User: What surface does my 93-residue minibinder cover on this HTH domain-containing protein from Halobacteria?

Target: MGDVEYDMPGKDRDEESGQYTDTYSAEAMLRAIRELGGLAGTSDVAEEVGCARDTAYKKLKKLQDENRVESRKVGGALVWHVVEGNE

Starting binder: SFEEKAMRIYKGLLKESGISARKLRLFYYFFMYQKQEVALYKGRDERKREEAIRKARRILREFYEKDIKNNKSEEAKRLFKELEKLFEDFVSQ

Predicted complex (target, then binder):
């Protein structure tokens, strides 16, 4: 068995700095829409994920291009929902 | 128009009701989505139109029970009743 002491450099188990650029993943956007009840505006998704509205919009547009979400104008806002049966 | 009146009511609820902006916004989106469905299927698919009406009424009823019925703001109650009337007038056309 290991008798090695685990030595953390102290900053870090969250020193996932390379992962900051991907914190706002496609899966995070889908989860946000679902947590908001299945239909959510771009700013609501951004708020739920914790990112800028433009970031959420770009990710949601990419998901729409991949047929993973759909959008519709509702009350002057663009709202998104997850495509069920997404493959 | 329906949309202008609904937006005015929504903004009034934001100011008067004490309901969180997020909750009101999501309610408004759910409700207005179904209103659009009612308009979309009018004269095209009455079965889908009636389903959208039932869903819109359910959204209104549930929000009333949870957030309006016991709301401390009489103005919020009046605004919500106005929204209900606006929708029922719309579906009667």
């Amino acid at each position: 068995m290991g008798d090695v002491e685990y030595d953390m450099p102290g900053k870090d188990r969250d020193e996932e700095s390379g992962q900051y650029t991907d914190t706002y993943s496609a899966e995070a956007m889908l989860r946000a829409i679902r947590e908001l009840g299945g239909l959510a505006g771009t700013s609501d998704v951004a708020e739920e994920v914790g990112c800028a509205r433009d970031t959420a919009y770009k990710k949601l547009k990419k998901l729409q291009d991949e047929n993973r979400v759909e959008s519709r104008k509702v009350g002057g806002a663009l709202v998104w929902h997850v495509v069920e049966g997404n493959e | 128009s329906f949309e202008e009146k609904a937006m005015r009511i929504y903004k009034g609820l934001l100011k008067e009701s004490g309901i969180s902006a997020r909750k009101l916004r999501l309610f408004y989106y759910f409700f207005m989505y179904q209103k659009q469905e009612v308009a979309l299927y009018k004269g095209r698919d009455e079965r889908k139109r009636e389903e959208a009406i039932r869903k819109a009424r359910r959204i209104l009823r549930e929000f009333y029970e949870k957030d309006i019925k016991n709301n401390k703001s009489e103005e919020a109650k009046r605004l919500f009743k106005e929204l209900e009337k606006l929708f029922e007038d719309f579906v009667s056309q």

Model: It covers a patch of target loops and strands bearing nonpolar L39, V74 and V79, flanked by acidic D44, E47 and E48 and by basic R72. The binder's second helix supplies most contacts. All structures here, and all verdicts on whether binding rises, falls or holds, are computed rather than measured.

User: With Y to A at position 29 and Q to S at 36, how does the binder compare with the start?

Model: It is predicted to bind far worse. On the second helix, Y29 lay against target G41, A77 and V79, while Q36 hydrogen-bonded to the target's K73 backbone. Shorter side chains may not reach, though this variant cannot be placed reliably.

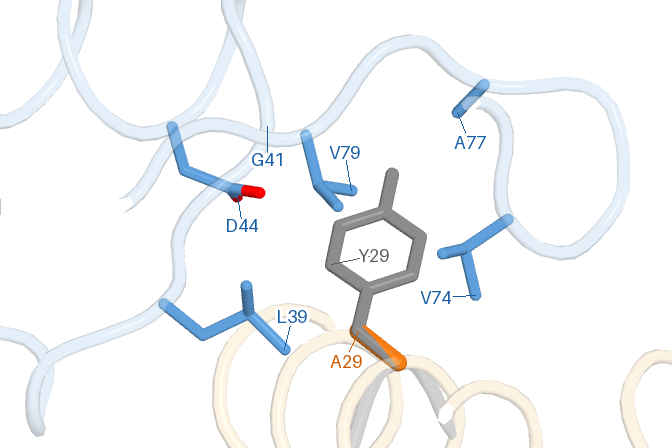
Y to A at 29 is overlaid on the earlier pose near target G41, A77 and V79, with the old side chain gray, the new orange and target residues blue. Here and below, any dashes link polar atoms that lie close in one sampled model; a bond that most other predictions lack is treated as absent in the text.

User: Do Y to Q at position 29 and Y to F at 33 help, hurt or neither?

Model: They help, by prediction, making this the current lead. Q29 keeps contact with target V79. F33 retains target L39 and R72, adds H81, and hydrogen-bonds to R72 through its own backbone, suggesting the tyrosine hydroxyl is dispensable. Binder Y28 also gains contact with target G75. Neither substitution can be credited alone.

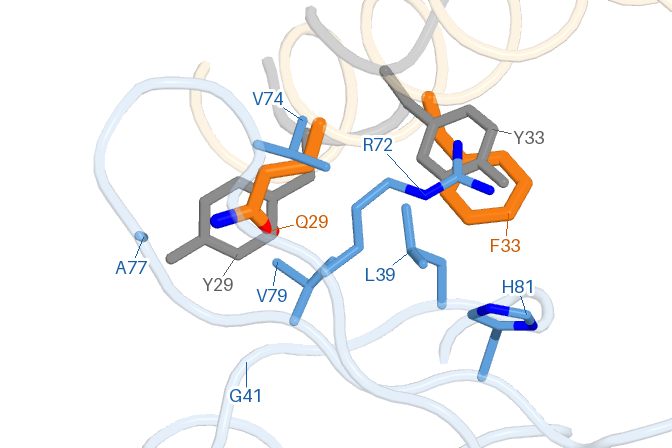
Y to Q at 29 and Y to F at 33 appear with target L39, R72, V79 and H81.

User: Which way do R to E at position 25 and L to M at 26 push binding?

Model: Sharply downward in the prediction, with no dependable placement. Binder R25 formed a salt bridge with target D44, which binder L26 only grazed. Glutamate there would plausibly repel that acid.

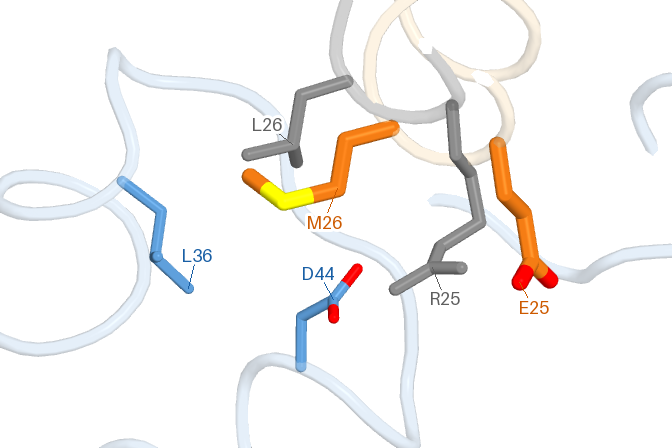
R to E at 25 and L to M at 26 appear with target L36 and D44.

User: After F to H at position 30 and M to E at 32, how does binding compare?

Model: It is predicted to be better, and this variant becomes the current lead. Like phenylalanine, H30 rests against target G37 and L39, but its polar ring also hydrogen-bonds to the backbone of target L36 and L39. E32 sits against target V74, which methionine only brushed. Either gain could contribute.

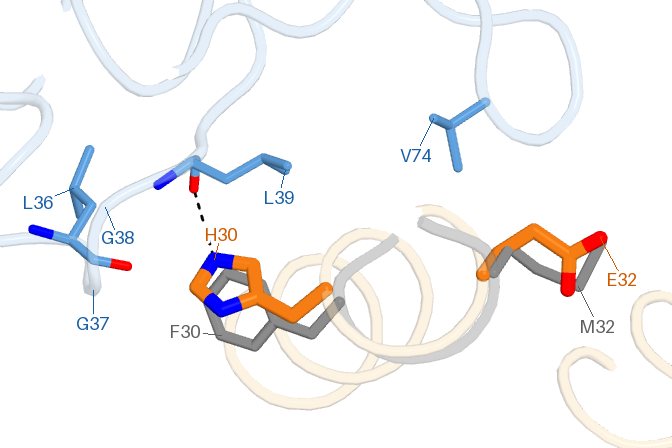
F to H at 30 and M to E at 32 appear with target L36, G37, L39 and V74.

User: How would you rate L to F at position 26 with F to I at 33?

Model: The pair is expected to hurt badly, and its bound position is uncertain. L26 touched target L36, while F33 nestled among target L39, R72, V74 and H81. Branched isoleucine may fill that site poorly, or the larger residue at 26 may crowd the interface.

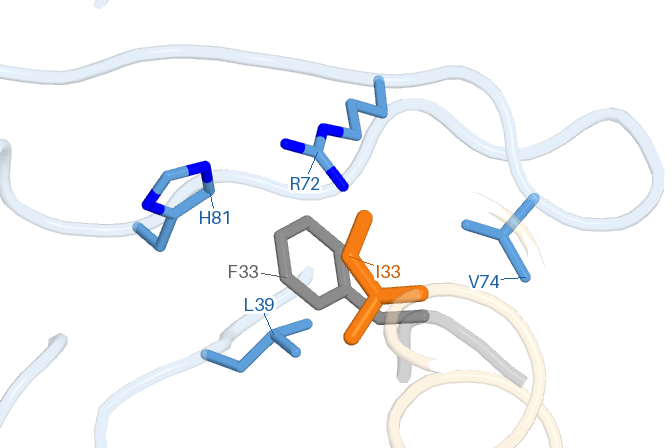
F to I at 33 appears with target L39, R72, V74 and H81.

User: Where do H to N at position 30 and E to Q at 37 send binding?

Model: Far downward, as modelled. N30 only skims the target backbone that histidine bonded to, perhaps because it is shorter. Neutral Q37 trades a salt bridge with target R72 for a hydrogen bond, and binder F33 loses its backbone bond to that arginine.

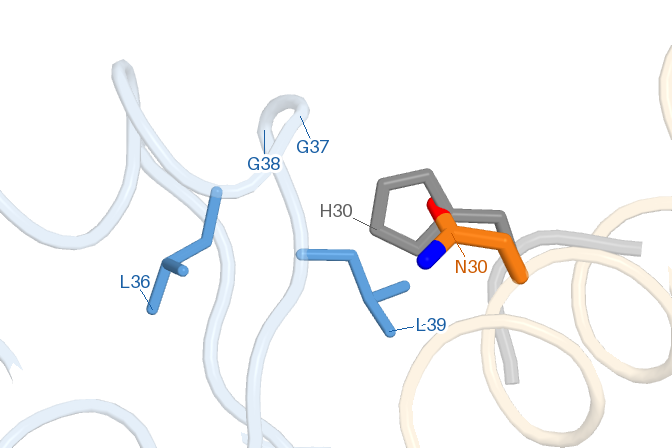
H to N at 30 appears with target L36, G37 and L39.

User: How does R to K at position 25 with L to W at 26 compare with the current lead?

Model: Predicted binding is worse. K25 preserves the salt bridge to target D44, and W26 exchanges packing against target L36 for a hydrogen bond to its backbone. On the binder's first helix, M7 loses target G75, possibly because the bulky tryptophan shifts the fit.

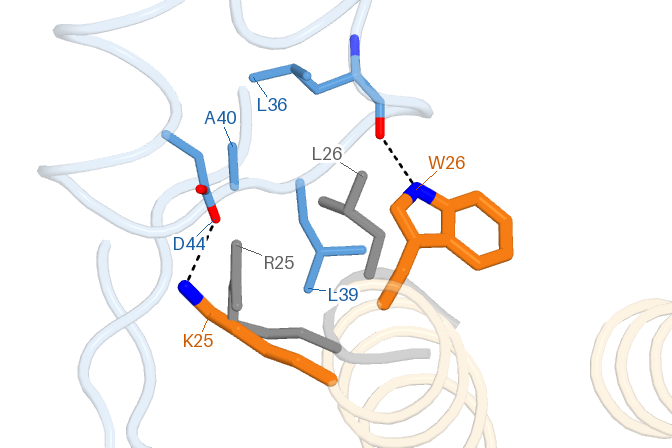
R to K at 25 and L to W at 26 appear with target L36 and D44.

User: Is R to K at position 22 with F to R at 33 helpful, harmful or neutral?

Model: Very harmful, by prediction, leaving no trustworthy arrangement. R22 formed salt bridges with target D44, E47 and E48, which lysine may span less well. Arginine at 33 also puts positive charge beside target R72, where a nonpolar ring sat.

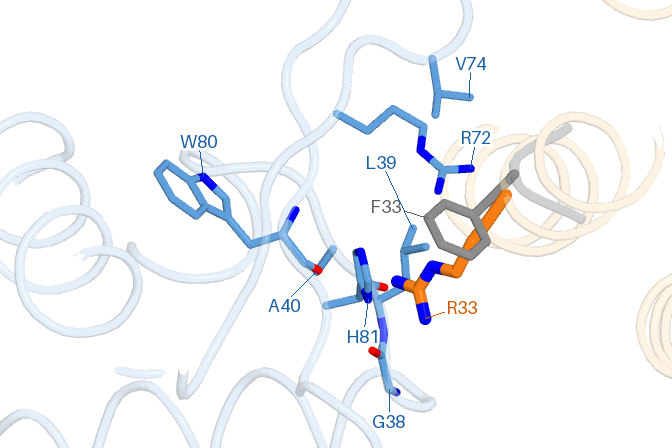
F to R at 33 is overlaid on the earlier pose near target L39, R72, V74 and H81.

User: In which direction do L to A at position 26 and Y to L at 28 move binding?

Model: Steeply downward, as computed. A26 gives up leucine's contact with target L36. Position 28 stays marginal, grazing target V74 instead of G75. Binder R22 also loses its bridges to target D44 and E47, so trimming these side chains may unsettle neighboring interactions.

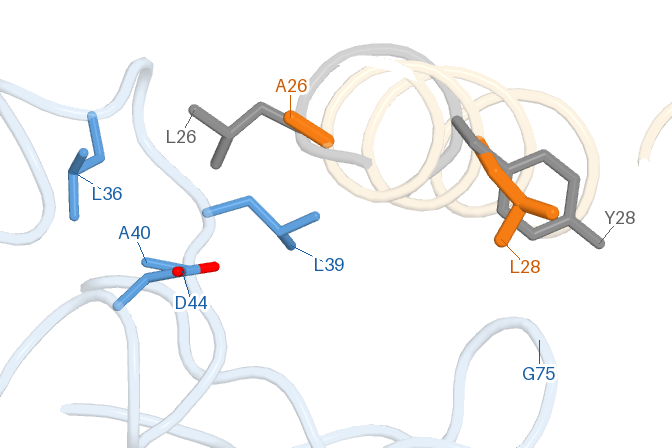
L to A at 26 and Y to L at 28 appear with target L36, D44 and G75.

User: Following R to E at position 22 and F to L at 33, how does the binder fare?

Model: It is predicted to bind far worse, and no convincing complex emerges. E22 would face the target acids that arginine paired with, probably repelling them. Leucine keeps position 33 nonpolar but lacks the broad ring that met target R72 and H81.

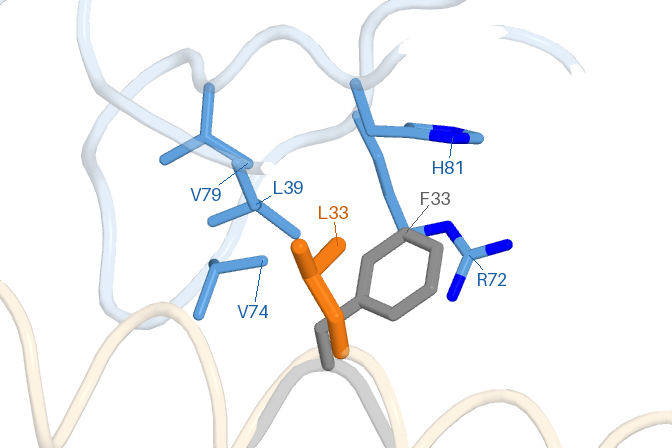
F to L at 33 is overlaid on the earlier pose near target L39, R72, V74 and H81.

User: Do Q to M at position 29 and E to F at 32 help or hurt?

Model: They hurt predicted binding greatly. M29 keeps target V79 but loses V74, which binder F32 contacts as glutamate did. Binder H30 swaps its backbone partner from target L39 to G37, and binder M7 leaves target G75. Extra hydrophobicity apparently does not ensure a better fit against these valines.

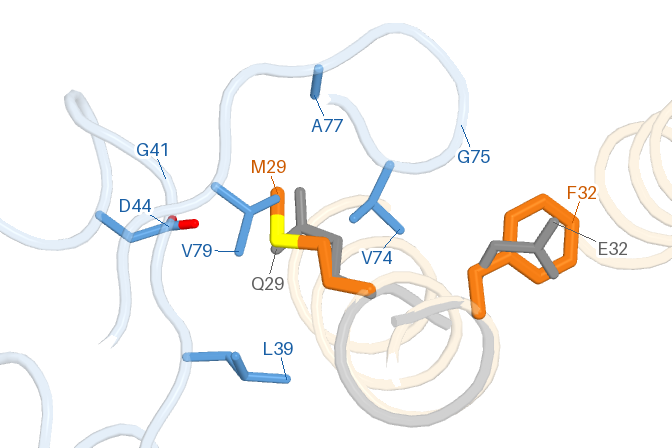
Q to M at 29 and E to F at 32 appear with target V74 and V79.

User: Which way does binding go with Q to L at position 29 and Q to V at 36?

Model: Far downward, in the prediction. L29 holds target V79 but not V74. V36 still touches target R72, but has no amide to bond with the target's K73 backbone. Although binder L26 gains contact with target D44, binder R22 loses its bridge there, and the binder also loses M7's contact and F33's backbone hydrogen bond.

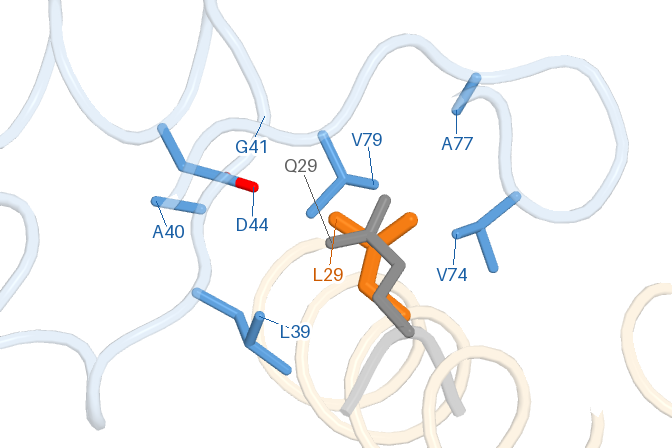
Q to L at 29 appears with target V74, A77 and V79.

User: With E to H at position 3 and E to S at 32, how does binding compare?

Model: It is expected to be far worse, with the binder's placement unresolved. E3, on the first helix, only brushed target G75 and G76, whereas E32 leaned on target V74. Serine may be too short to replace that contact, but the two effects cannot be separated.

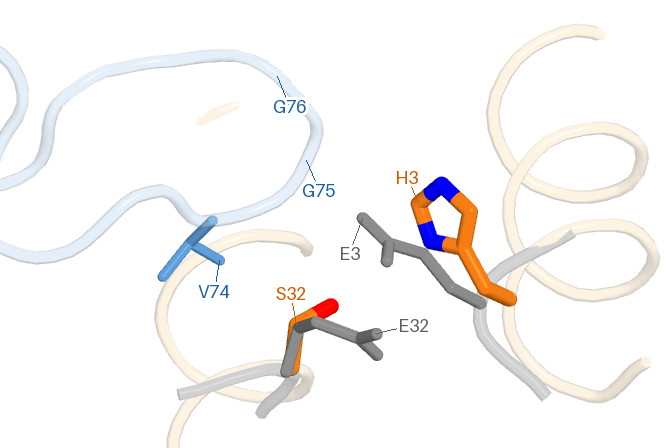
E to H at 3 and E to S at 32 appear with target V74, G75 and G76.

User: What is the verdict on L to V at position 26 with E to T at 37?

Model: They hurt modelled binding. V26 loses target L36 and only grazes D44. T37 hydrogen-bonds to target R72 but lacks the charge for a salt bridge, and binder M7 loses target G75. Both reach and charge may matter.

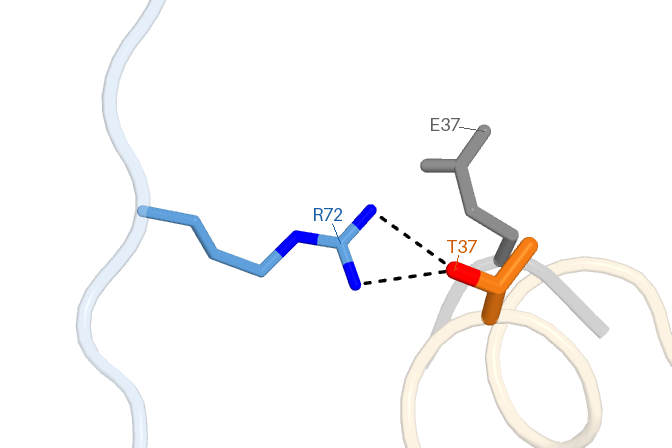
E to T at 37 appears with target R72.

User: Where do S to E at position 20 and K to R at 35 push binding?

Model: Upward, by prediction, so both join the current lead. Neither position 20, in a loop, nor 35, on the second helix, touches the target consistently before or after. Binder L26 gains contact with target A40, but the contacts do not clearly explain the improvement.

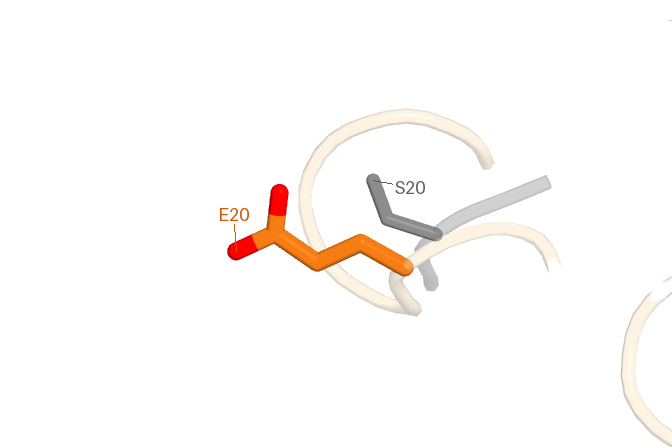
S to E at 20 appears with no target residue close enough to draw.

User: After M to Q at position 7 and R to N at 25, how does the variant compare?

Model: It is predicted to bind worse. Q7 only skims target G75 and G76, where methionine rested against G75. Short, neutral N25 loses the salt bridge to target D44. Binder L26 also loses target A40, and binder Q36 its hydrogen bond to target R72.

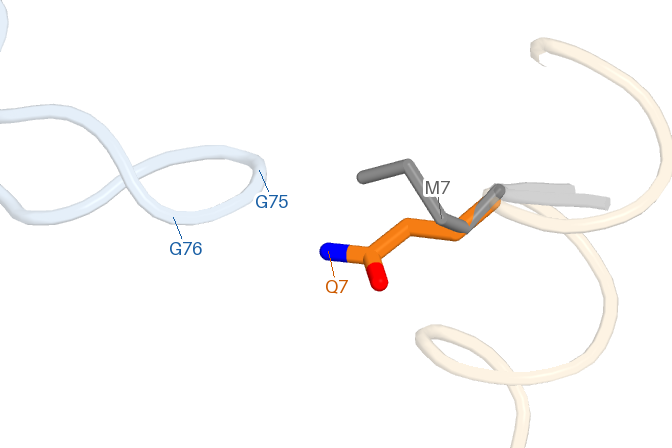
M to Q at 7 appears with target G75 and G76.

User: Which design is best overall?

Model: The one carrying E20, Q29, H30, E32, F33 and R35. It is predicted to bind far better than the start, with a confidently modelled interface.

Final binder: SFEEKAMRIYKGLLKESGIEARKLRLFYQHFEFQRQEVALYKGRDERKREEAIRKARRILREFYEKDIKNNKSEEAKRLFKELEKLFEDFVSQ

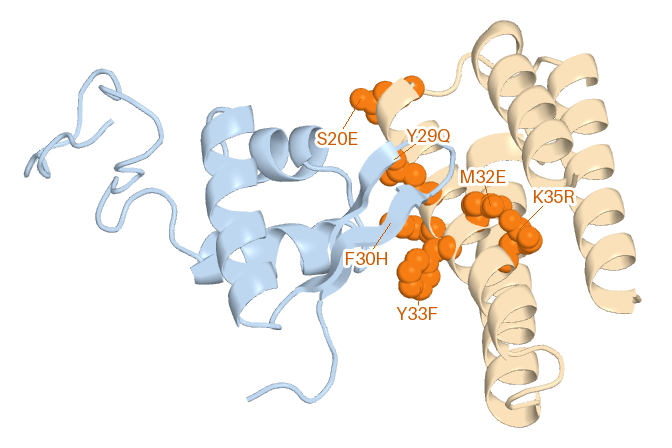
The whole final complex shows the target in pale blue, the binder in pale orange and side chains that differ from the start as orange spheres.

User: What does this target want from a binder?

Model: The predictions favor a helix that matches charge on both flanks: arginines at 22 and 25 facing the target's acidic helix, and glutamate at 37 facing target R72. Between them, they favor histidine at 30 and glutamine at 36 for bonding to target backbone, phenylalanine at 33 among target L39, R72, V74 and H81, and medium-sized leucine at 26. Long polar side chains at 29 and 32 suit the target's valines, while methionine at 7 covers target G75.

They disfavor acids at 22 or 25, losing the ring at 33, resizing 26, shortening the hydrogen-bonding side chains and neutralizing 37. Because every variant pairs two substitutions, each single-position preference remains an inference.